# Interface mutations in a nanobody designed against a bacterial DUF86 domain-containing protein

The target was a bacterial DUF86 domain-containing protein.

Target sequence: MERIRQKIGRINEHLSIIRAIKDDCSRKFAVDPIYRGALLHYLYLLSDGCIVLAELVIKHKGLRLPQSYAESFDILGESKVLDEDFAYRFASIAGFRNFLAHDYEKIDQEVICGAIMNSLNDVDIFLQHIRKSMGLVG

Starting nanobody, numbered sequentially along the chain: ELQLVESGGGLVQAGGSLTVSCAASGRGIGRLLLGWSRQAPGKERELVAVIWMFDATYYADTVKGRFTISRDNAKNTLYLQMNSLKPEDTAMYYCAAIDFGGGFREYWGQGTQVTVSG

Folding the sequences together gives this model.
Amino acid sequence: MERIRQKIGRINEHLSIIRAIKDDCSRKFAVDPIYRGALLHYLYLLSDGCIVLAELVIKHKGLRLPQSYAESFDILGESKVLDEDFAYRFASIAGFRNFLAHDYEKIDQEVICGAIMNSLNDVDIFLQHIRKSMGLVG
Amino acid sequence: ELQLVESGGGLVQAGGSLTVSCAASGRGIGRLLLGWSRQAPGKERELVAVIWMFDATYYADTVKGRFTISRDNAKNTLYLQMNSLKPEDTAMYYCAAIDFGGGFREYWGQGTQVTVSG
């Protein structure tokens, strides 16, 4: 339980940092390697944090062991920790973490700065469902 | 393996509306980044619209306010609603998908022709 609370806190810290810098993305992402590195790094840590949090909740609830990082979210959907449709869609965050580390140059920066930055609220929804299922405050 | 098939193209008068569809088969689209691109004769392909897994969208400036991208995961189908069509929108429209899982992968349909006459 303490490790779950700490991980939620770390995810919120990364969200706050990303939100503080996200509005500069269109202007800086292509031309400022320090800005680009920071944004990608915090997006990676956010994605990784969500995966680790899912694993911690699986272990705490004694659920079946996942065969992959993406399956961790499917398990949480099956157990009703997450809404099933939400869990199915959110499982993409496992592949997204790897994309950020290795392949981010393969898509247009407008997609990164627009669509991706507009989806940060999905992490808030994930945390809200975890808190509710675990009986945690705030 | 994921396959994408576009349909719904055709001839339409300037100012008119048209919906093109992209039917996916082989796997579900709920975890994919989906989009539409277009290519007019003698021009380079351009990105038109993108929809994220949780429905956040991007539109090229040339189509903002006129085009709407949407998805129906239950029907495994992507849509592009095109309103206020102009002759400049005449192009072959291609459906595309990006899978971030298992190592980045792109998928493309064969396209559907949209022709806008004045």
């Amino acid at each position: 339980m303490e490790r779950i609370r700490q991980k939620i806190g770390r995810i919120n810290e990364h969200l706050s940092i990303i939100r503080a810098i996200k509005d500069d993305c269109s202007r800086k992402f292509a031309v400022d390697p320090i800005y680009r590195g920071a944004l990608l790094h915090y997006l990676y840590l956010l994605s990784d944090g969500c995966i680790v949090l899912a694993e911690l909740v699986i272990k705490h609830k004694g659920l079946r062991l996942p065969q992959s990082y993406a399956e961790s979210f499917d398990i949480l959907g099956e157990s009703k920790v997450l809404d099933e449709d939400f869990a199915y869609r959110f499982a993409s965050i496992a592949g997204f973490r790897n994309f950020l580390a290795h392949d981010y140059e393969k898509i247009d920066q407008e997609v990164i700065c627009g669509a991706i930055m507009n989806s940060l609220n999905d992490v808030d929804i994930f945390l809200q469902h975890i808190r509710k299922s675990m009986g945690l405050v705030g | 393996e994921l396959q994408l098939v576009e349909s719904g193209g055709g001839l339409v008068q300037a100012g008119g509306s048209l919906t093109v569809s992209c039917a996916a088969s082989g796997r579900g689209i709920g975890r994919l980044l989906l989009g539409w691109s277009r290519q007019a004769p003698g021009k380079e392909r351009e990105l038109v619209a993108v929809i994220w897994m949780f429905d956040a969208t991007y539109y090229a400036d040339t189509v903002k306010g006129r085009f709407t991208i949407s998805r129906d995961n239950a029907k495994n189908t992507l849509y592009l609603q095109m309103n206020s069509l102009k002759p400049e929108d005449t192009a072959m429209y291609y459906c595309a998908a990006i899978d971030f899982g298992g190592g980045f992968r792109e998928y493309w349909g064969q396209g559907t022709q949209v022709t806008v006459s004045g």

Nothing was measured experimentally; all structures and binding effects were computational predictions.

## 1. R31L/F104I

In the starting nanobody, which served as the first parent, R31 of CDR1 formed a salt bridge with target D74, lay against Y88 and hydrogen-bonded to its backbone. F104 of CDR3 contacted target F99, D103 and K106. R31L/F104I was predicted to impair binding severely.

The variant could not be placed reliably on the target. Leucine lacks the charge and hydrogen-bond donors of arginine, and isoleucine lacks an aromatic face, so either mutation could have been responsible.

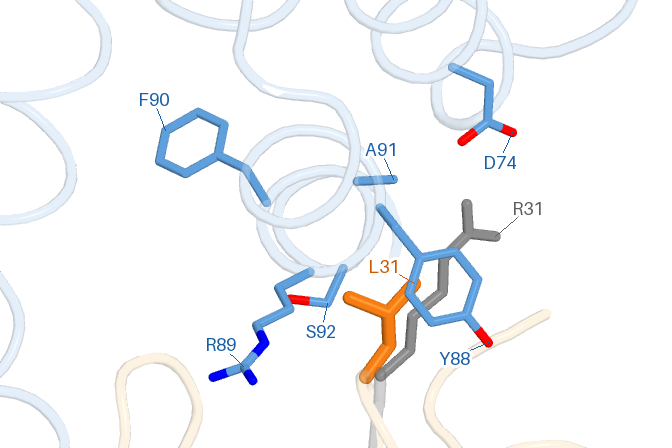
R31L overlaid on the parent's pose near target D74 and Y88, with the old side chain gray, the new one orange and target residues blue. Throughout, dashed lines are the polar contacts of just the one model drawn; some don't hold up in repeat predictions, and the text doesn't count them.

## 2. L33I/F100D

L33 of CDR1 only grazed target V111, whereas F100 of CDR3 rested on the helical target residues G95, F96 and F99. In the modelled complex, L33I/F100D was a strongly affinity-reducing change.

No dependable binding mode emerged. Placing a carboxylate against two phenylalanines is costly, which made F100D the likelier cause, although the conservative L33I was not assessed separately.

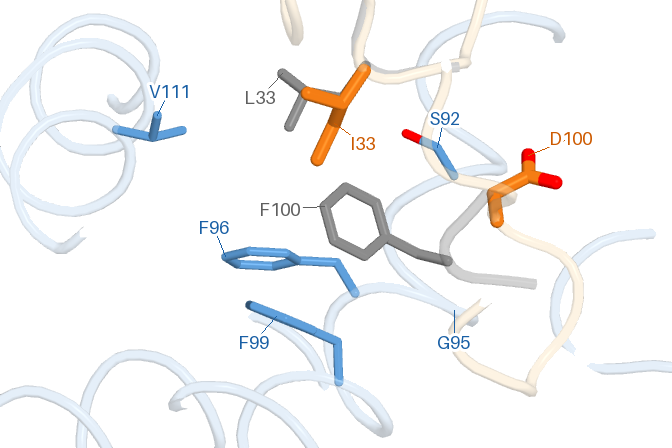
L33I/F100D overlaid on the parent's pose, with target G95, F96, F99 and V111.

## 3. F100L

F100L alone replaced the ring that covered target G95, F96 and F99 with a smaller, branched side chain. This mutation was expected to lower affinity.

The variant's position on the target was uncertain. Since leucine is also nonpolar, hydrophobicity alone appeared insufficient, and the patch probably favored the size or flatness of an aromatic ring.

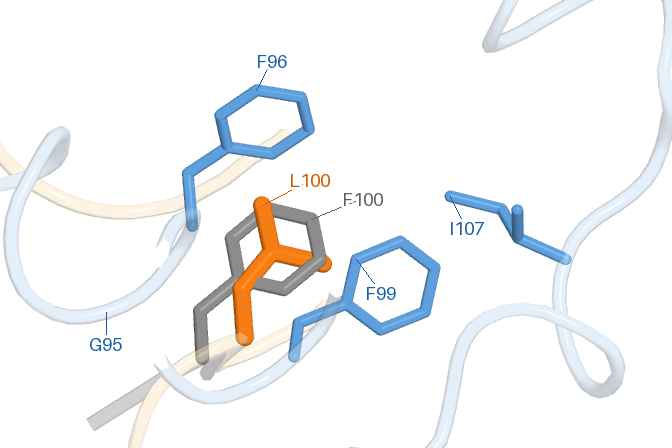
F100L beside target G95, F96, F99 and I107.

## 4. L33D/A56I

L33 lay at the edge of target V111, and A56 of CDR2 sat against target N118. The L33D/A56I form was predicted to grip the target far less tightly.

No reliable complex was obtained. Aspartate may have been poorly tolerated beside a valine, or isoleucine may have been too large for the space around alanine; the pairing left both possibilities open.

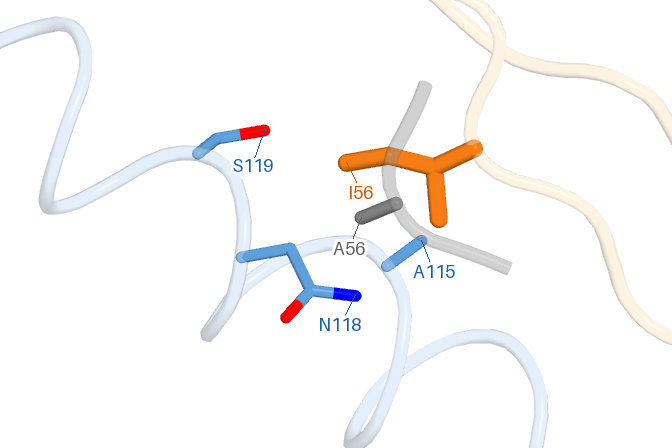
A56I beside target A115, N118 and S119.

## 5. G28F/M53Q

G28 of CDR1 had no consistent contact with the target, and M53 of CDR2 only brushed target R89 and S92. Introduced into the parent, G28F/M53Q produced essentially no net change in computed binding and was not retained.

F28 made marginal contact with target Y88, while Q53 hydrogen-bonded to target S92. The ring probably buried little surface, and the new bond may only have repaid the cost of removing water from the amide.

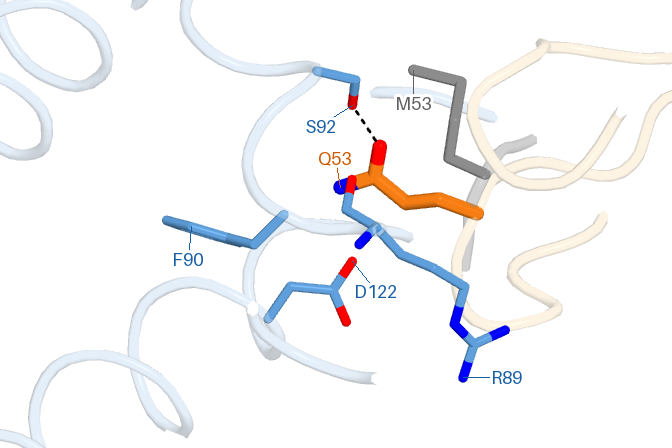
M53Q among target R89, F90, S92 and D122.

## 6. W52K/G101Y

W52 of CDR2 packed against target F96, I116 and S119 and hydrogen-bonded to the serine. G101 of CDR3 scarcely reached target G95. W52K/G101Y greatly impaired predicted binding.

The model settled on no clear orientation. Exchanging a broad indole for a flexible, charged chain in a largely nonpolar site was a plausible cause, though the added bulk of Y101 could have contributed.

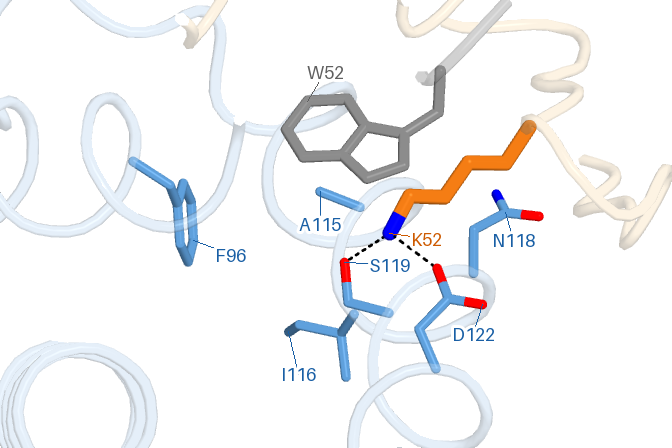
W52K facing target F96, I116 and S119.

## 7. A56F

A56F added a phenyl ring to the small CDR2 side chain that abutted target N118. It was computed to be a strongly affinity-reducing change.

New contacts could not be assigned with confidence. As the only mutation present, A56F accounted for the loss, most likely because a large ring could not fit so close to the target helix.

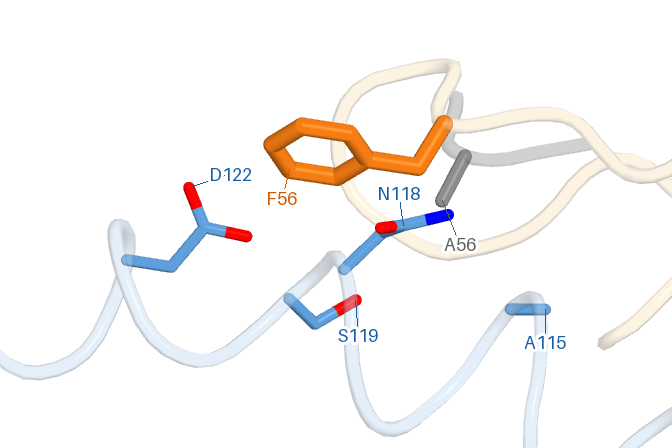
A56F beside target A115, N118, S119 and D122.

## 8. A56T/F104Y

A56 touched target N118, and F104 lay against target F99, D103 and K106. A56T/F104Y, which gave each position a hydroxyl group, was expected to raise affinity and became the new parent.

T56 contacted both N118 and S119 of the target. Y104 kept the ring's earlier partners, added target I107 and hydrogen-bonded to the K106 backbone. Elsewhere, binder M53 settled against target F90, I93 and D122. These small extensions seemed to improve the fit while preserving existing packing, but neither could be credited alone.

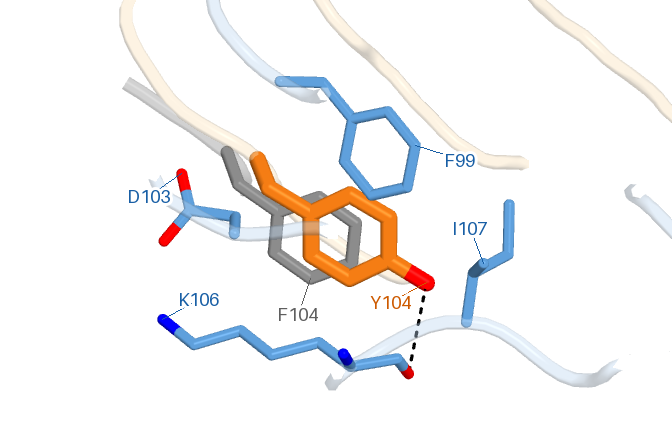
F104Y with target F99, D103, K106 and I107.

## 9. F54V/Y104W

F54 of CDR2 contacted target F86, R89, F90 and D122, while Y104 lay among target F99, D103, K106 and I107. The F54V/Y104W form was predicted to grip about as tightly as the parent, which was kept.

V54 lost target R89 but gained a backbone hydrogen bond to D122. W104 reached target D108 and V111, giving up D103 and the bond to K106, which now bonded to the backbone of binder G103. Binder L33 lost its packing with target V111, as did binder I98 and F100 with target I107. The gains and losses apparently cancelled.

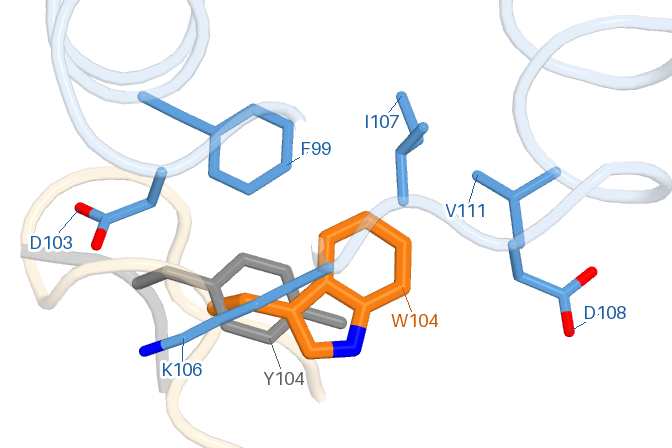
Y104W with target F99, K106, I107, D108 and V111.

## 10. M53D/Y58V

In CDR2, M53 now rested on target F90, I93 and D122, and Y58 hydrogen-bonded to target E110 while covering G114 and A115. Introduced into the parent, M53D/Y58V produced a large loss in predicted binding.

No trustworthy arrangement was found. D53 may have been repelled by target D122, and valine could supply neither the reach nor the hydroxyl of tyrosine.

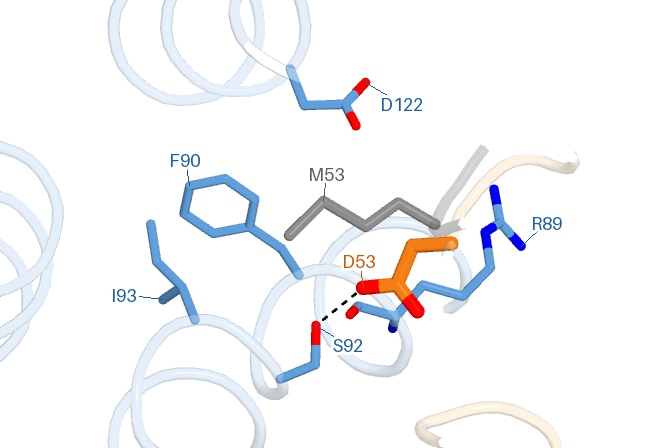
M53D near target F90, I93 and D122.

## 11. F54N/I98F

F54 lay among target F86, R89, F90 and D122, and I98 of CDR3 packed against I107 in a target loop. F54N/I98F was predicted to weaken binding sharply.

N54 hydrogen-bonded to target D122 but lost the ring's packing, and F98 hardly met I107. Binder L33, V50 and W52 lost contact with target V111, A115 and F96, respectively, although W52 gained A115. The polar bond probably could not offset this widespread loosening, which either mutation might have caused.

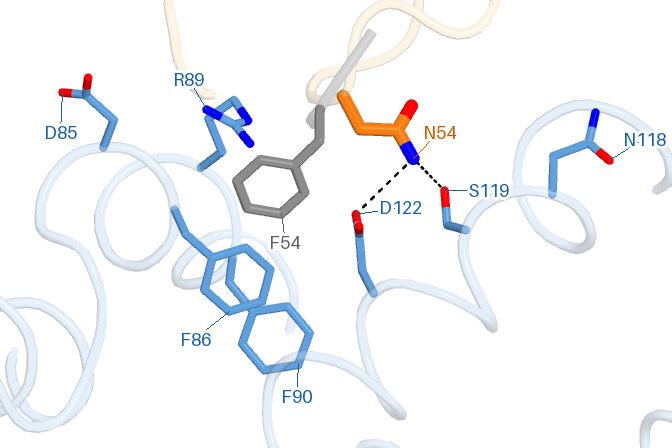
F54N among target F86, R89, F90 and D122.

## 12. R31I/T57Q

R31 engaged target D74 and Y88, while T57 of CDR2 formed a backbone hydrogen bond to target N118. In the modelled complex, R31I/T57Q reduced affinity greatly.

The binding geometry was unresolved. Glutamine could in principle have kept a backbone bond, whereas isoleucine could not form a salt bridge, making R31I the more likely cause.

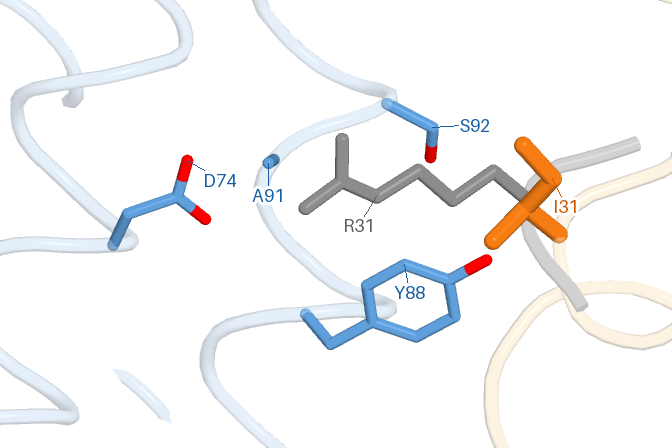
R31I near target D74, Y88, A91 and S92.

## 13. F100L in the A56T/F104Y parent

F100L recurred in a parent whose F100 touched target I107 as well as G95, F96 and F99. Here it was expected to lower affinity by a wide margin.

Again the variant had no reliable placement. A loss in both backgrounds strengthened the inference that leucine could not fill the site occupied by the phenyl ring.

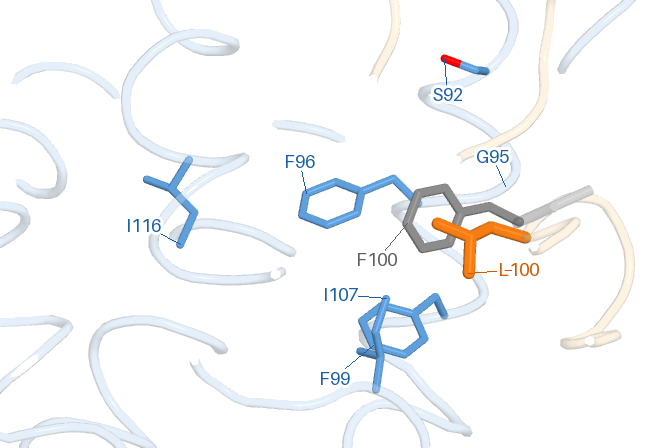
F100L with target G95, F96, F99, I107 and I116.

## 14. R31H/T57E

R31H/T57E altered the arginine that paired with target D74 and the threonine whose backbone bonded to target N118. This form was predicted to hold the target much less tightly.

Its contacts could not be established. Histidine is shorter than arginine and mostly uncharged at neutral pH, so it probably could not maintain the salt bridge. A separate penalty from E57 was not excluded.

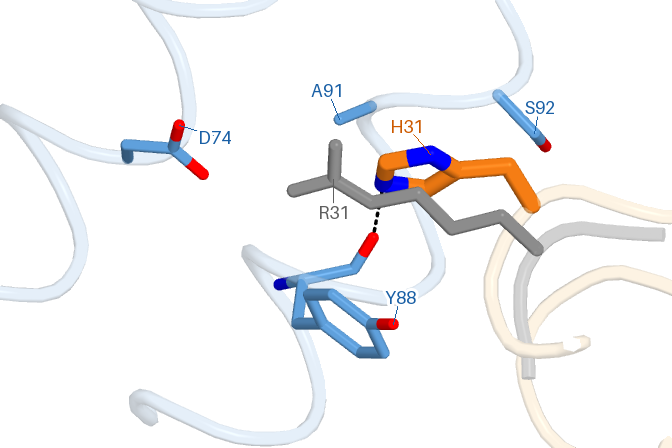
R31H near target D74 and Y88.

## 15. R31Y/F100V

R31 bridged target D74 and Y88, and F100 covered the patch around target F96 and F99. Introduced into the parent, R31Y/F100V produced a large loss in computed binding.

No convincing complex resulted. Tyrosine offered a ring but no positive charge, and valine was even smaller than the leucine already tried at position 100, so both sites may have suffered.

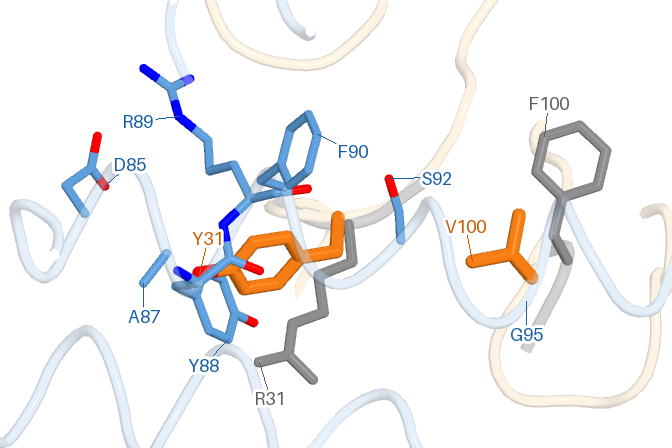
R31Y/F100V overlaid on the parent's pose, with target Y88, S92 and G95.

## 16. W52L/T57H

W52 lay against target F96, I116 and S119, and the T57 backbone bonded to target N118. W52L/T57H severely impaired modelled binding.

The orientation of the variant remained uncertain. Leucine was probably too small to span the surface covered by tryptophan, although neither position 52 nor position 57 had been mutated in isolation.

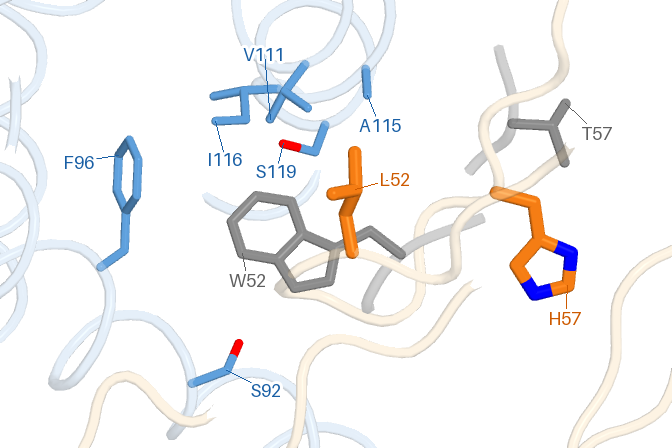
W52L/T57H beside target F96, A115, I116 and S119.

## 17. T56S/G101L

T56 contacted target N118 and S119, whereas G101 only skimmed target G95. T56S/G101L was predicted to be an affinity-enhancing change, and both mutations were carried forward.

S56 stayed against target S119 and hydrogen-bonded to D122, while L101 spread over target S92, A94 and G95. Binder F54 gained a backbone hydrogen bond to target D122 but no longer packed against it or F90. Leucine plausibly filled the space above three small helical residues, and serine suited a confined polar site, but their contributions were not separated.

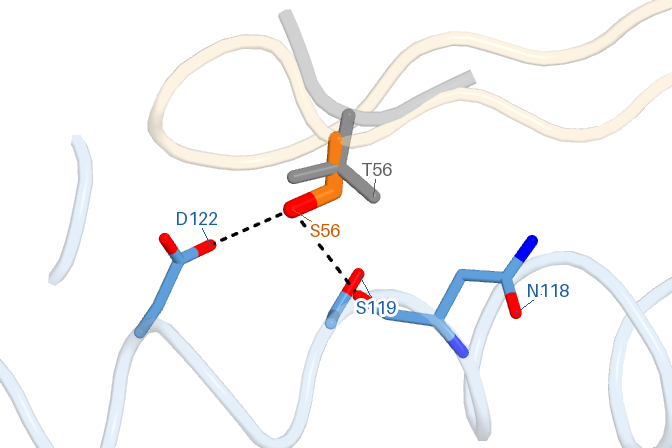
T56S beside target N118, S119 and D122.

## 18. F54L

In the new parent, F54 touched target F86 and R89 and bonded to D122 through its backbone. F54L was expected to raise affinity and was retained.

L54 preserved these interactions and restored packing against target D122. Binder Y58 gained packing with target E110, while binder M53 lost target I93. Leucine probably fitted this site more closely than the rigid ring while remaining nonpolar, a reading consistent with the neutral valine-containing variant and the unfavorable asparagine-containing one.

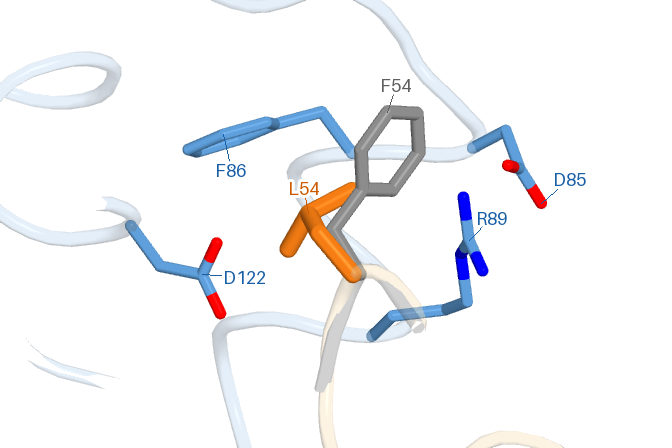
F54L among target D85, F86, R89 and D122.

## The final design and the preferences of the target

The best design carried F54L/A56S/G101L/F104Y relative to the start and was predicted to bind far better, with a confidently modelled interface.

Final sequence: ELQLVESGGGLVQAGGSLTVSCAASGRGIGRLLLGWSRQAPGKERELVAVIWMLDSTYYADTVKGRFTISRDNAKNTLYLQMNSLKPEDTAMYYCAAIDFLGGYREYWGQGTQVTVSG

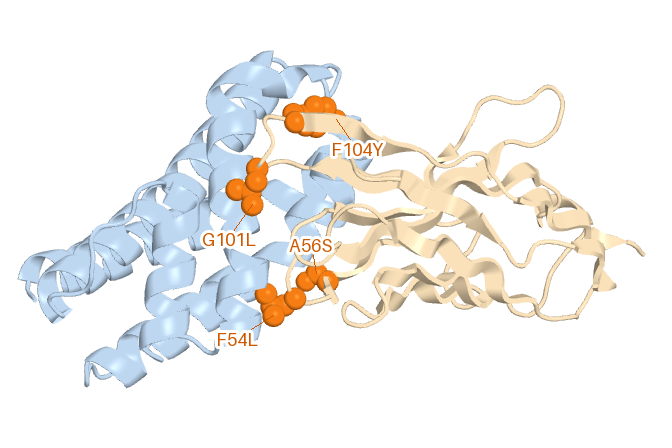
The final complex, with the target pale blue, the binder pale orange and the side chains that differ from the start shown as orange spheres.

The predictions favored a binder with aromatic residues over the target's nonpolar helical surface: W52 against F96 and I116, F100 against G95, F96 and F99, and Y104 against F99 and I107, with a hydrogen bond to the K106 backbone. Of these, only F100 was supported by single mutations. Leucine was preferred at binder position 54, beside target F86, and featured in a favorable pair at position 101, over target S92, A94 and G95. Binder M53 and I98 added nonpolar contacts with target F90 and I107.

Around this core, the favored designs kept salt bridges from binder R31 to target D74 and from binder D55 to target R89, along with a hydrogen bond from binder Y58 to target E110. Position 56 was best served by a small residue, with serine or threonine in the improved variants.

The predictions argued most directly against a bulky ring at position 56 and against removing the ring at position 100. With the caution owed to paired mutations, they also disfavored replacing R31 or W52, shortening Y58, and placing charged or polar side chains on nonpolar contacts, as with aspartate at positions 33, 53 and 100 or asparagine at position 54.